The target was the VRR-NUC domain-containing protein from Acetobacteraceae.

Target sequence: MIAHTEDRLHQHIWNALQFILPAGAVPQSFENRQNGAREGARRKARGCLPGWPDLGIVWNERTYYIELKAPKGRLSPEQKVKHAELRAAGAKVGVCRSLDEVIDFLRSVGMPVRAEVMA

Starting nanobody (VHH) binder sequence: EVQLVESGGGLVQPGGSLTLSCAASGFTFSNYSMAWYRQAPGKKRELVAGVLVSGIAAYMDSVKGRFTISRDNAKNSVYLQMNSLRAEDTAVYYCAALISLGISTVKYYWGQGTLVTVSS

Co-folded model of the target and the binder:
């Protein structure tokens, strides 16, 4: 139930990012799901790091990350650690629960998002 | 099969107006994001305006305030009202539908395009 809600949010946000990002922005979706301990170990051996955000954007020599959460979803300990590491490295990291929050976050950190509310 | 048919292009003087229309079929129109792109000779195809299912619109900077995208779900149509046209707006305009195939996979469908020429 919660996983399906976050998947729908992810799909919605990814679709919106095709339109609302400024020229030159390069978005990337990351798959962070593990299918058991064996698959998790294999992905870690290939350098897939735990706690990585759901979405990344590179624009104007800056790096932005977005963690998507269902309304009641909480950050895992791995996510909290990874977000702190990414921020210390100079990335902008937001935790967002809706398209409006994604837009607000990106604007608050200096990205000129092209979204307008229809009258 | 997905079909997008543009109309409304033509020759117009600078400062003039045109309305582009795109009739869609072959999918559940109200569930998909729709967009207008344009391509001038020798340039890459670029997003002009998009309208999400949520009703949020996005515009490229050079057309903001001059162009308005809208959709009519009852008529399976998307429109681009173009006002205060400039020579730089001359291009073939394409209707696009963005269809999600998975969590982070989007596929574009394109119409054949309609030519807009802005010239004295």
């Amino acid at each position: 139930m919660i996983a399906h809600t976050e998947d729908r949010l992810h799909q919605h946000i990814w679709n919106a990012l095709q339109f609302i990002l400024p020229a030159g922005a390069v978005p990337q979706s990351f798959e962070n799901r593990q299918n058991g301990a064996r698959e998790g170990a294999r992905r870690k051996a290939r350098g897939c790091l735990p706690g990585w955000p759901d979405l990344g954007i590179v624009w104007n020599e800056r790096t932005y990350y977005i963690e998507l959460k269902a309304p009641k979803g909480r950050l895992s300990p791995e996510q909290k650690v990874k977000h702190a590491e990414l921020r210390a490295a100079g990335a902008k990291v937001g935790v967002c629960r809706s398209l409006d929050e994604v837009i607000d976050f990106l604007r608050s950190v200096g990205m000129p998002v092209r979204a307008e509310v229809m009258a | 099969e997905v079909q997008l048919v543009e109309s409304g292009g033509g020759l117009v003087q600078p400062g003039g107006s045109l309305t582009l229309s795109c009739a869609a079929s072959g999918f559940t129109f109200s569930n998909y994001s729709m967009a207008w792109y344009r391509q001038a000779p020798g340039k890459k195809r670029e997003l002009v305006a998009g309208v999400l299912v949520s009703g949020i619109a996005a515009y490229m900077d050079s057309v903001k305030g001059r162009f308005t995208i809208s959709r009519d779900n009852a008529k399976n149509s998307v429109y681009l009202q173009m006002n205060s046209l400039r020579a730089e707006d001359t291009a073939v305009y394409y209707c696009a539908a963005l269809i999600s195939l998975g969590i982070s996979t989007v596929k574009y469908y394109w119409g054949q395009g309609t030519l807009v020429t802005v010239s004295s």

All structures and binding outcomes described here were predicted by computation, and none was measured.

## Variant 1

The change p.Thr105Gly removed a binder CDR3 side chain that only grazed target Trp14. The variant came out far behind the starting design, the initial reference, in the prediction. It could not be placed reliably on the target, so contacts offered no explanation, although glycine may have made the loop too flexible.

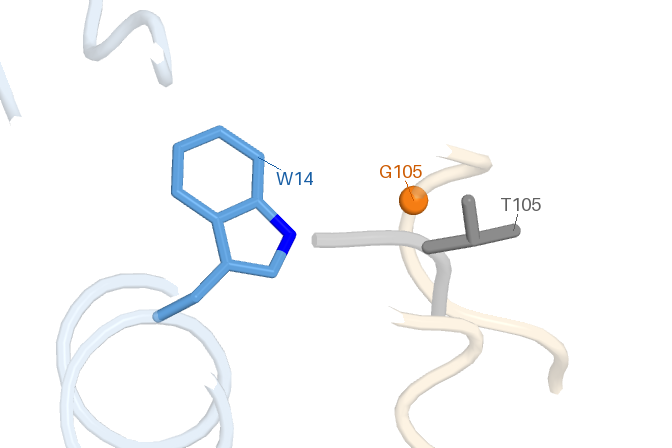
Binder p.Thr105Gly beside target Trp14, with the old side chain in gray, the new residue in orange and the target in blue. Each close-up shows one of several predicted models, with close polar atoms joined by dashes; the text counts only contacts that most of the models share.

## Variant 2

In CDR2, p.Ile56Phe put an aromatic ring in place of an isoleucine that rested against target Leu99 and Ala115. Computed binding went down relative to the reference. No dependable binding geometry emerged; the rigid ring may have been too bulky for this hydrophobic patch.

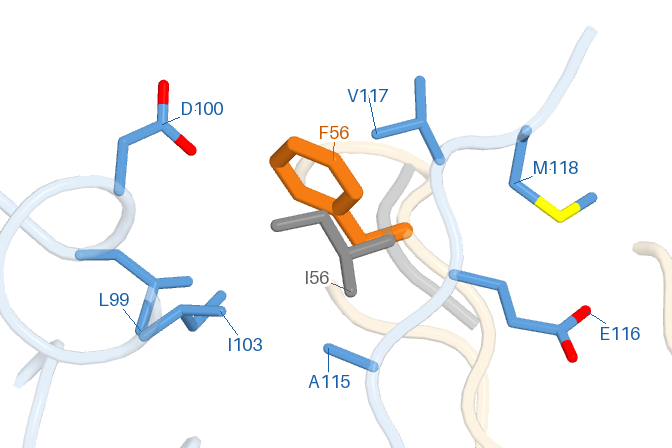
Binder p.Ile56Phe, overlaid on the reference pose, near target Leu99, Ala115 and their neighbors.

## Variant 3

The combination p.Ile56Val + p.Leu98Thr + p.Tyr108Arg altered CDR2 and CDR3. Binder Ile56 had contacted target Leu99 and Ala115, binder Leu98 had lain against target Gln18 and Phe19, and binder Tyr108 had brushed that same glutamine. The variant underperformed the reference in silico. Its placement was uncertain, and although reduced hydrophobic surface was a plausible cause, no single change could be blamed.

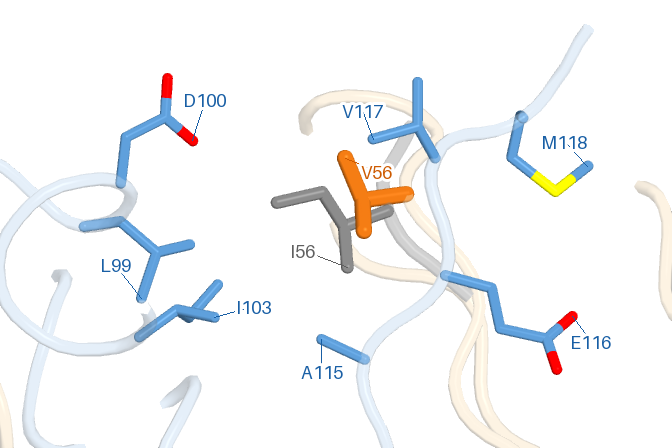
Binder p.Ile56Val, superposed on the reference pose, with target residues including Leu99 and Ala115.

## Variant 4

Before p.Tyr59Trp + p.Ser100Pro + p.Thr105Leu, the CDR2 tyrosine leaned on target Glu116. In CDR3, the serine lightly touched target Gln11 and Asn15, and the threonine skimmed target Trp14. The predicted effect was negative. The modelled complex was too uncertain to interpret; proline may have distorted CDR3, but its effect was not isolated.

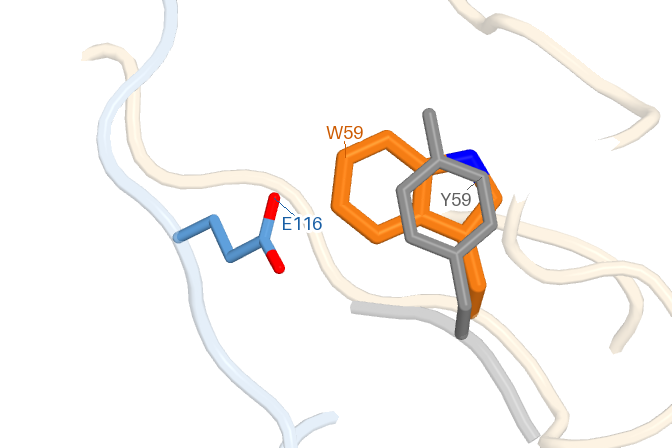
Binder p.Tyr59Trp next to target Glu116.

## Variant 5

With p.Tyr108Glu, an acidic residue replaced the CDR3 tyrosine that marginally contacted target Gln18. This was predicted to diminish binding. No reliable pose was obtained. Given how little target it touched, the tyrosine may have mattered for supporting the binder's own loop.

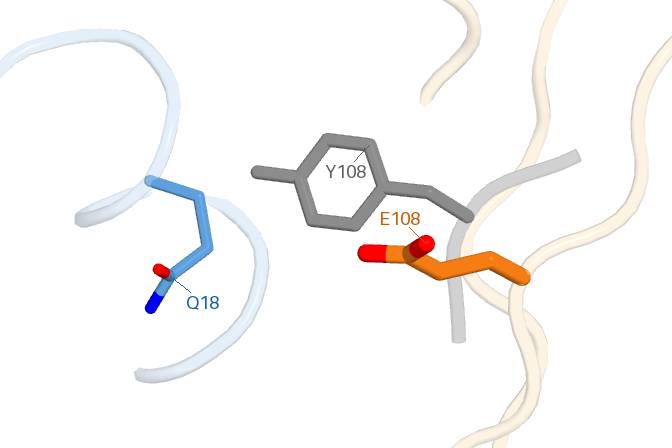
Binder p.Tyr108Glu near target Gln18.

## Variant 6

The change p.Tyr108Ala cut the same tyrosine, at the fringe of target Gln18, down to a methyl group. Computed binding fell far below that of the reference. The binder's position was again unresolved, and the result was consistent with CDR3 needing support from a large side chain.

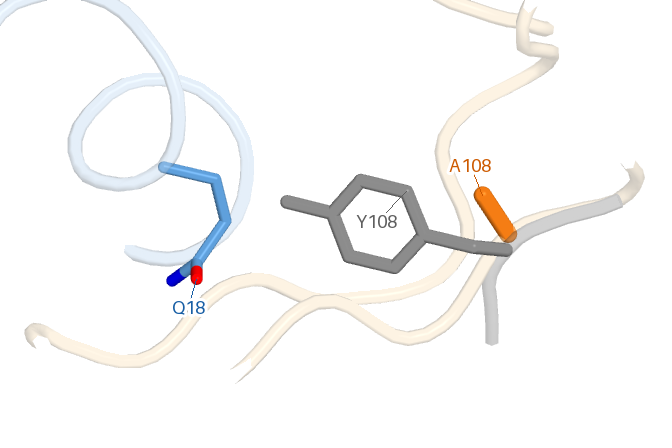
Binder p.Tyr108Ala, laid onto the reference pose, with target Gln18.

## Variant 7

In CDR2, p.Gly55Ala added a methyl group to a residue that scarcely reached target Met118. The variant came out ahead in the prediction and became the reference. Binder Ala55 formed a backbone-to-backbone hydrogen bond with target Met118, and binder Val51 gained contact with that methionine. Being less flexible than glycine, alanine probably steadied the backbone in a shape suited to pairing.

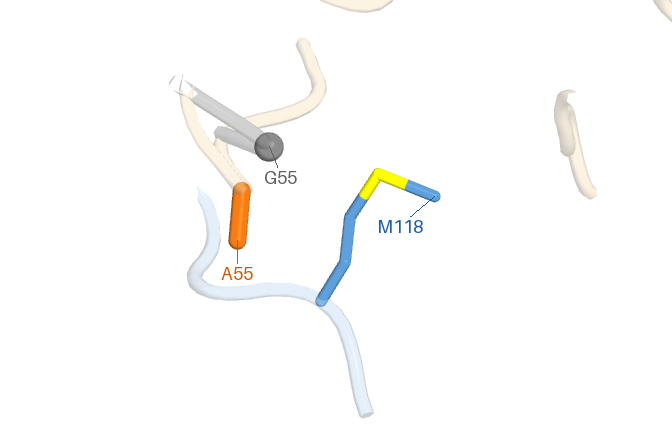
Binder p.Gly55Ala alongside target Met118.

## Variant 8

The change p.Thr105Gly was repeated on the reference carrying Ala55, where the threonine still only grazed target Trp14. It underperformed in silico. Glycine kept the same faint contact, so the interface did not explain the loss, and added loop flexibility remained a possible cause.

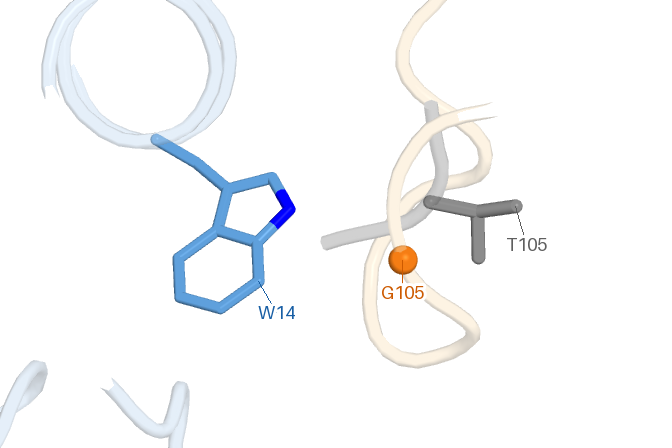
Binder p.Thr105Gly with target Trp14.

## Variant 9

The change p.Ala58Ser added a hydroxyl to a CDR2 residue nestled against target Phe19, Ile20 and Arg114. Computed binding went up, and this variant became the reference. Binder Ser58 still touched target Phe19 and Ile20 and now hydrogen-bonded to the backbone of target Phe19 and Arg114. Serine likely satisfied these polar groups without crowding the site. Elsewhere, binder Ser100 gained a hydrogen bond to the backbone of target Gln11, and binder Val106 took over from Leu98 against target Gln18.

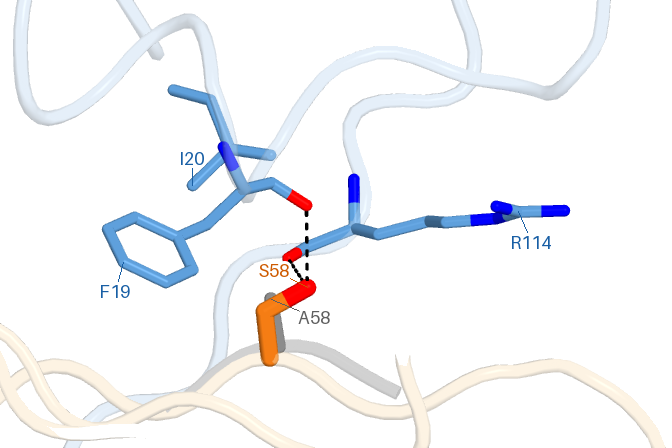
Binder p.Ala58Ser among target Phe19, Ile20 and Arg114.

## Variant 10

In CDR1, p.Ser33His replaced a serine that hydrogen-bonded to target Asn15 and contacted target Phe19. The predicted effect was negative. Histidine lay against target Asn15, Ala16 and Phe19 but lacked the hydrogen bond. Binder Leu52 and Ile56 lost their packing with target Ala16 and Leu99, respectively, and the bond from binder Ser100 to target Gln11 disappeared. The ring may have pushed neighboring loops away from the target.

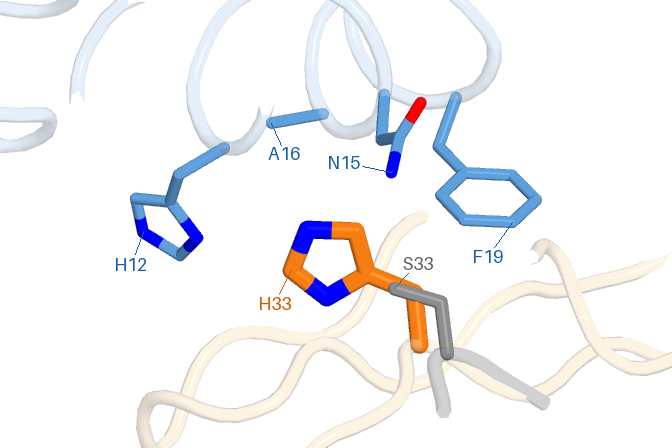
Binder p.Ser33His facing target His12, Asn15, Ala16 and Phe19.

## Variant 11

The change p.Ile103Asp introduced a charge in CDR3, where isoleucine rested on target His10 and Glu31 and hydrogen-bonded through its backbone to target Ser29. It was predicted to diminish binding greatly. Aspartate held no persistent contact with the target. Its short side chain probably offered too little packing surface and may have been repelled by target Glu31 and Asp7.

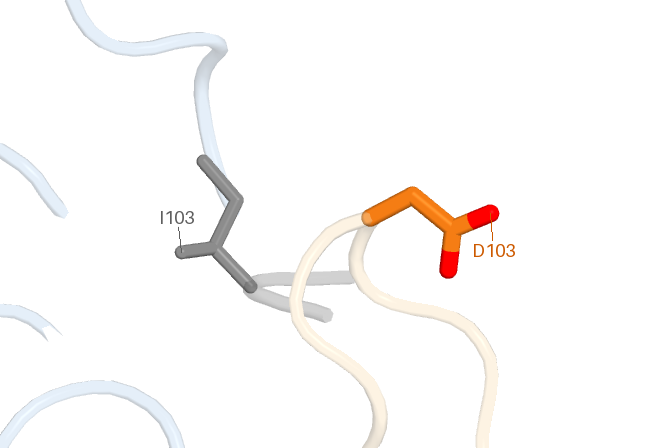
Binder p.Ile103Asp, with the previous binder laid onto the new pose and no target residue near enough to draw.

## Variant 12

The change p.Tyr108Ala was retried on the reference carrying Ala55 and Ser58, whose tyrosine just brushed target Gln18. The variant came out far behind in the prediction. Alanine made no lasting target contact, and the interface rearranged. Binder Ser33 lost target Asn15 and Phe19, packing against target Met118 shifted from binder Ala57 to Ala55, and binder Leu101 engaged target Trp14 and Gln18. These distant effects again suggested a structural role for the tyrosine.

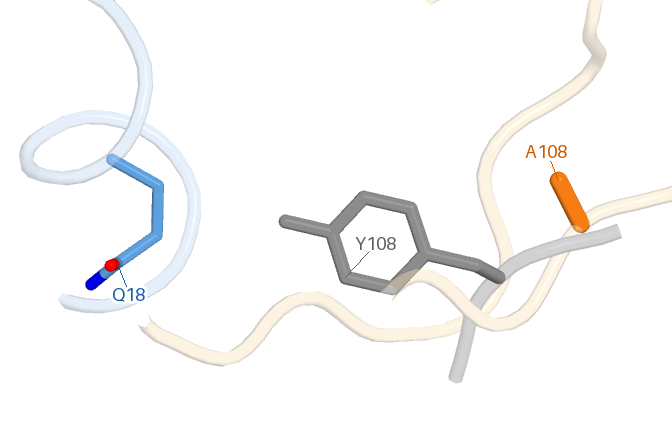
Binder p.Tyr108Ala and target Gln18.

## Variant 13

With p.Ile103Tyr, an aromatic residue replaced the binder isoleucine that contacted target His10, Ser29 and Glu31. Computed binding was essentially unchanged, and the reference was retained. Tyrosine preserved those contacts, pressed against target Asp7, and hydrogen-bonded to target Asp7 and Arg33. Binder Ser100 also gained a bond to the backbone of target Asn15. The added bonds may merely have repaid the cost of displacing water from polar groups.

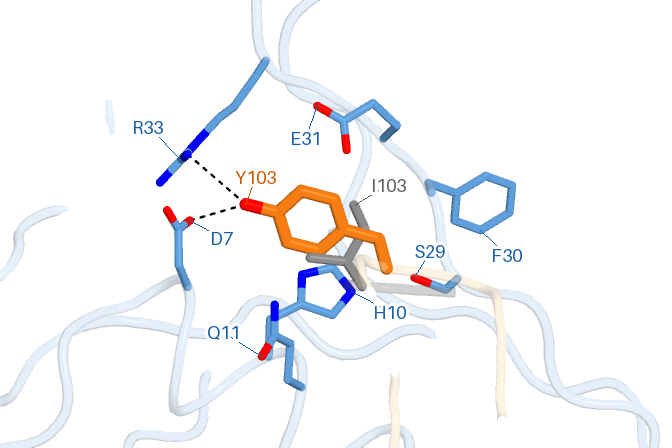
Binder p.Ile103Tyr with target residues including Asp7, His10, Ser29, Glu31 and Arg33.

## Variant 14

The change p.Val106Thr exchanged a methyl for a hydroxyl on a CDR3 residue that sat against target Gln18. The variant underperformed the reference in silico. Threonine only skimmed target Trp14 and Asn15. Binder Ile103 traded target Ser29 and Glu31 for Asp7, and binder Ser100 lost its bond to target Gln11. Because valine and threonine are similar in shape, the added polarity probably unsettled the loop.

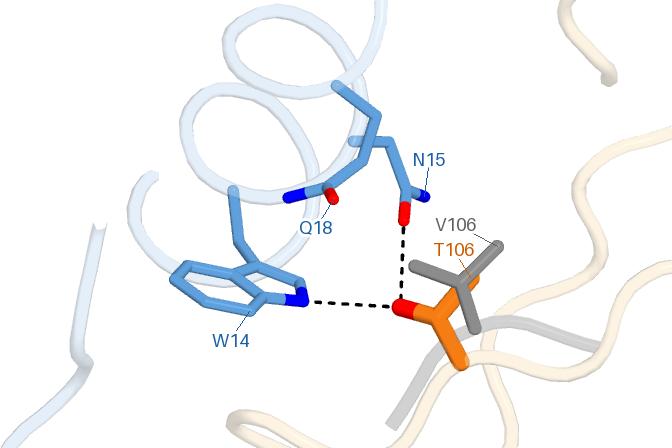
Binder p.Val106Thr near target Trp14, Asn15 and Gln18.

## Variant 15

In CDR3, p.Leu98Val shortened a side chain that contacted target Phe19. It was predicted to boost binding and was carried into the reference. Valine kept that contact and added a hydrogen bond from its backbone to target Asn15, perhaps because the smaller residue let the loop approach the helix. Binder Ser58 now packed against target Arg114 instead of bonding to its backbone.

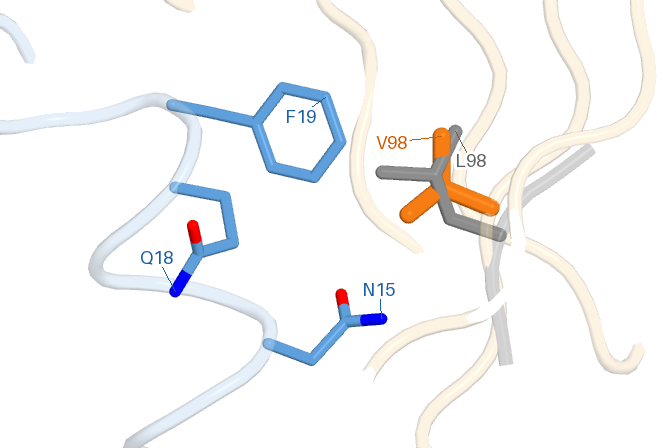
Binder p.Leu98Val beside target Asn15, Gln18 and Phe19.

## Variant 16

The combination p.Ser33Asn + p.Ala57Val + p.Gly102Ser spanned all three CDRs. Binder Ser33 had hydrogen-bonded to target Asn15 and touched target Phe19. Binder Ala57 had paired backbones with target Glu116 and contacted target Met118, while binder Gly102 had grazed target Gln11 and Trp14. The variant outperformed the reference in silico and replaced it.

Binder Asn33 and Val57 kept their predecessors' contacts, with the valine also packing against target Glu116, whereas binder Ser102 only brushed target Gln11. Binder Ala55 settled against target Met118, and target Asn15 gained a hydrogen bond from binder Ser100 and contact with binder Val106. Binder Ser58 stopped packing against target Phe19. Valine's preference for extended backbones may have helped the pairing, but none of the changes was tested alone.

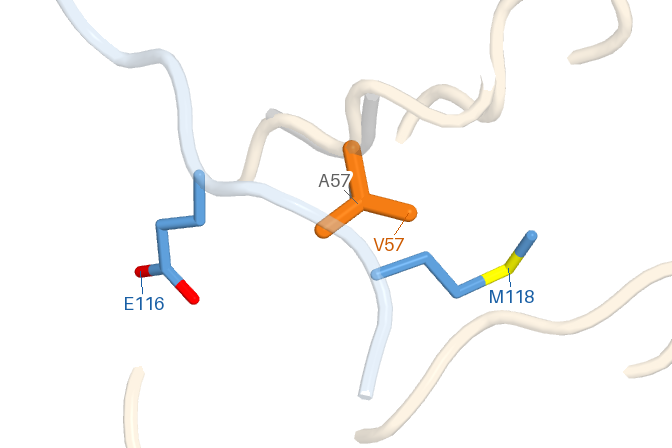
Binder p.Ala57Val with target Glu116 and Met118.

## Final design

Variant 16 was the best overall and came out far ahead of the starting design in the prediction, with a confidently modelled interface. It carried p.Ser33Asn + p.Gly55Ala + p.Ala57Val + p.Ala58Ser + p.Leu98Val + p.Gly102Ser.

Final binder sequence: EVQLVESGGGLVQPGGSLTLSCAASGFTFSNYNMAWYRQAPGKKRELVAGVLVSAIVSYMDSVKGRFTISRDNAKNSVYLQMNSLRAEDTAVYYCAAVISLSISTVKYYWGQGTLVTVSS

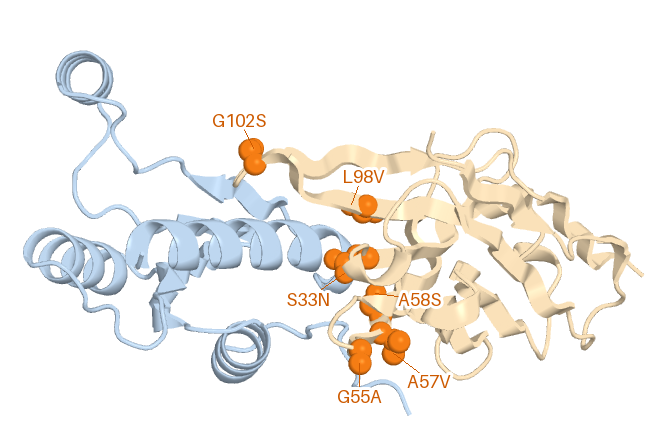
The final complex, with the target in pale blue, the binder in pale orange and side chains differing from the start as orange spheres.

## What the predictions favored

The predictions favored a largely hydrophobic cradle around Phe19 on the target helix, formed by binder Asn33, Ala35, Leu47, Leu52 and Val98. Nearby, target Asn15 took hydrogen bonds from binder Asn33, Ser100 and the Val98 backbone. Compact residues suited this region: serine or asparagine at binder position 33, serine at 58 and valine at 98.

Along the target's terminal loop, the favored design paired the backbones of binder Ala55 and Val57 with target Met118 and Glu116, respectively, and held binder Ile56 against target Leu99 and Ala115. Binder framework residues Asp61 and Lys64 added salt bridges to target Arg114 and Glu116. In CDR3, the predictions favored a sizeable uncharged residue at 103, either isoleucine or tyrosine, and nonpolar valine at 106.

The predictions argued against histidine at binder position 33, phenylalanine at 56, aspartate at 103 and threonine at 106. They also favored keeping binder Thr105 and Tyr108, which hardly touched the target but may have maintained the shape of CDR3.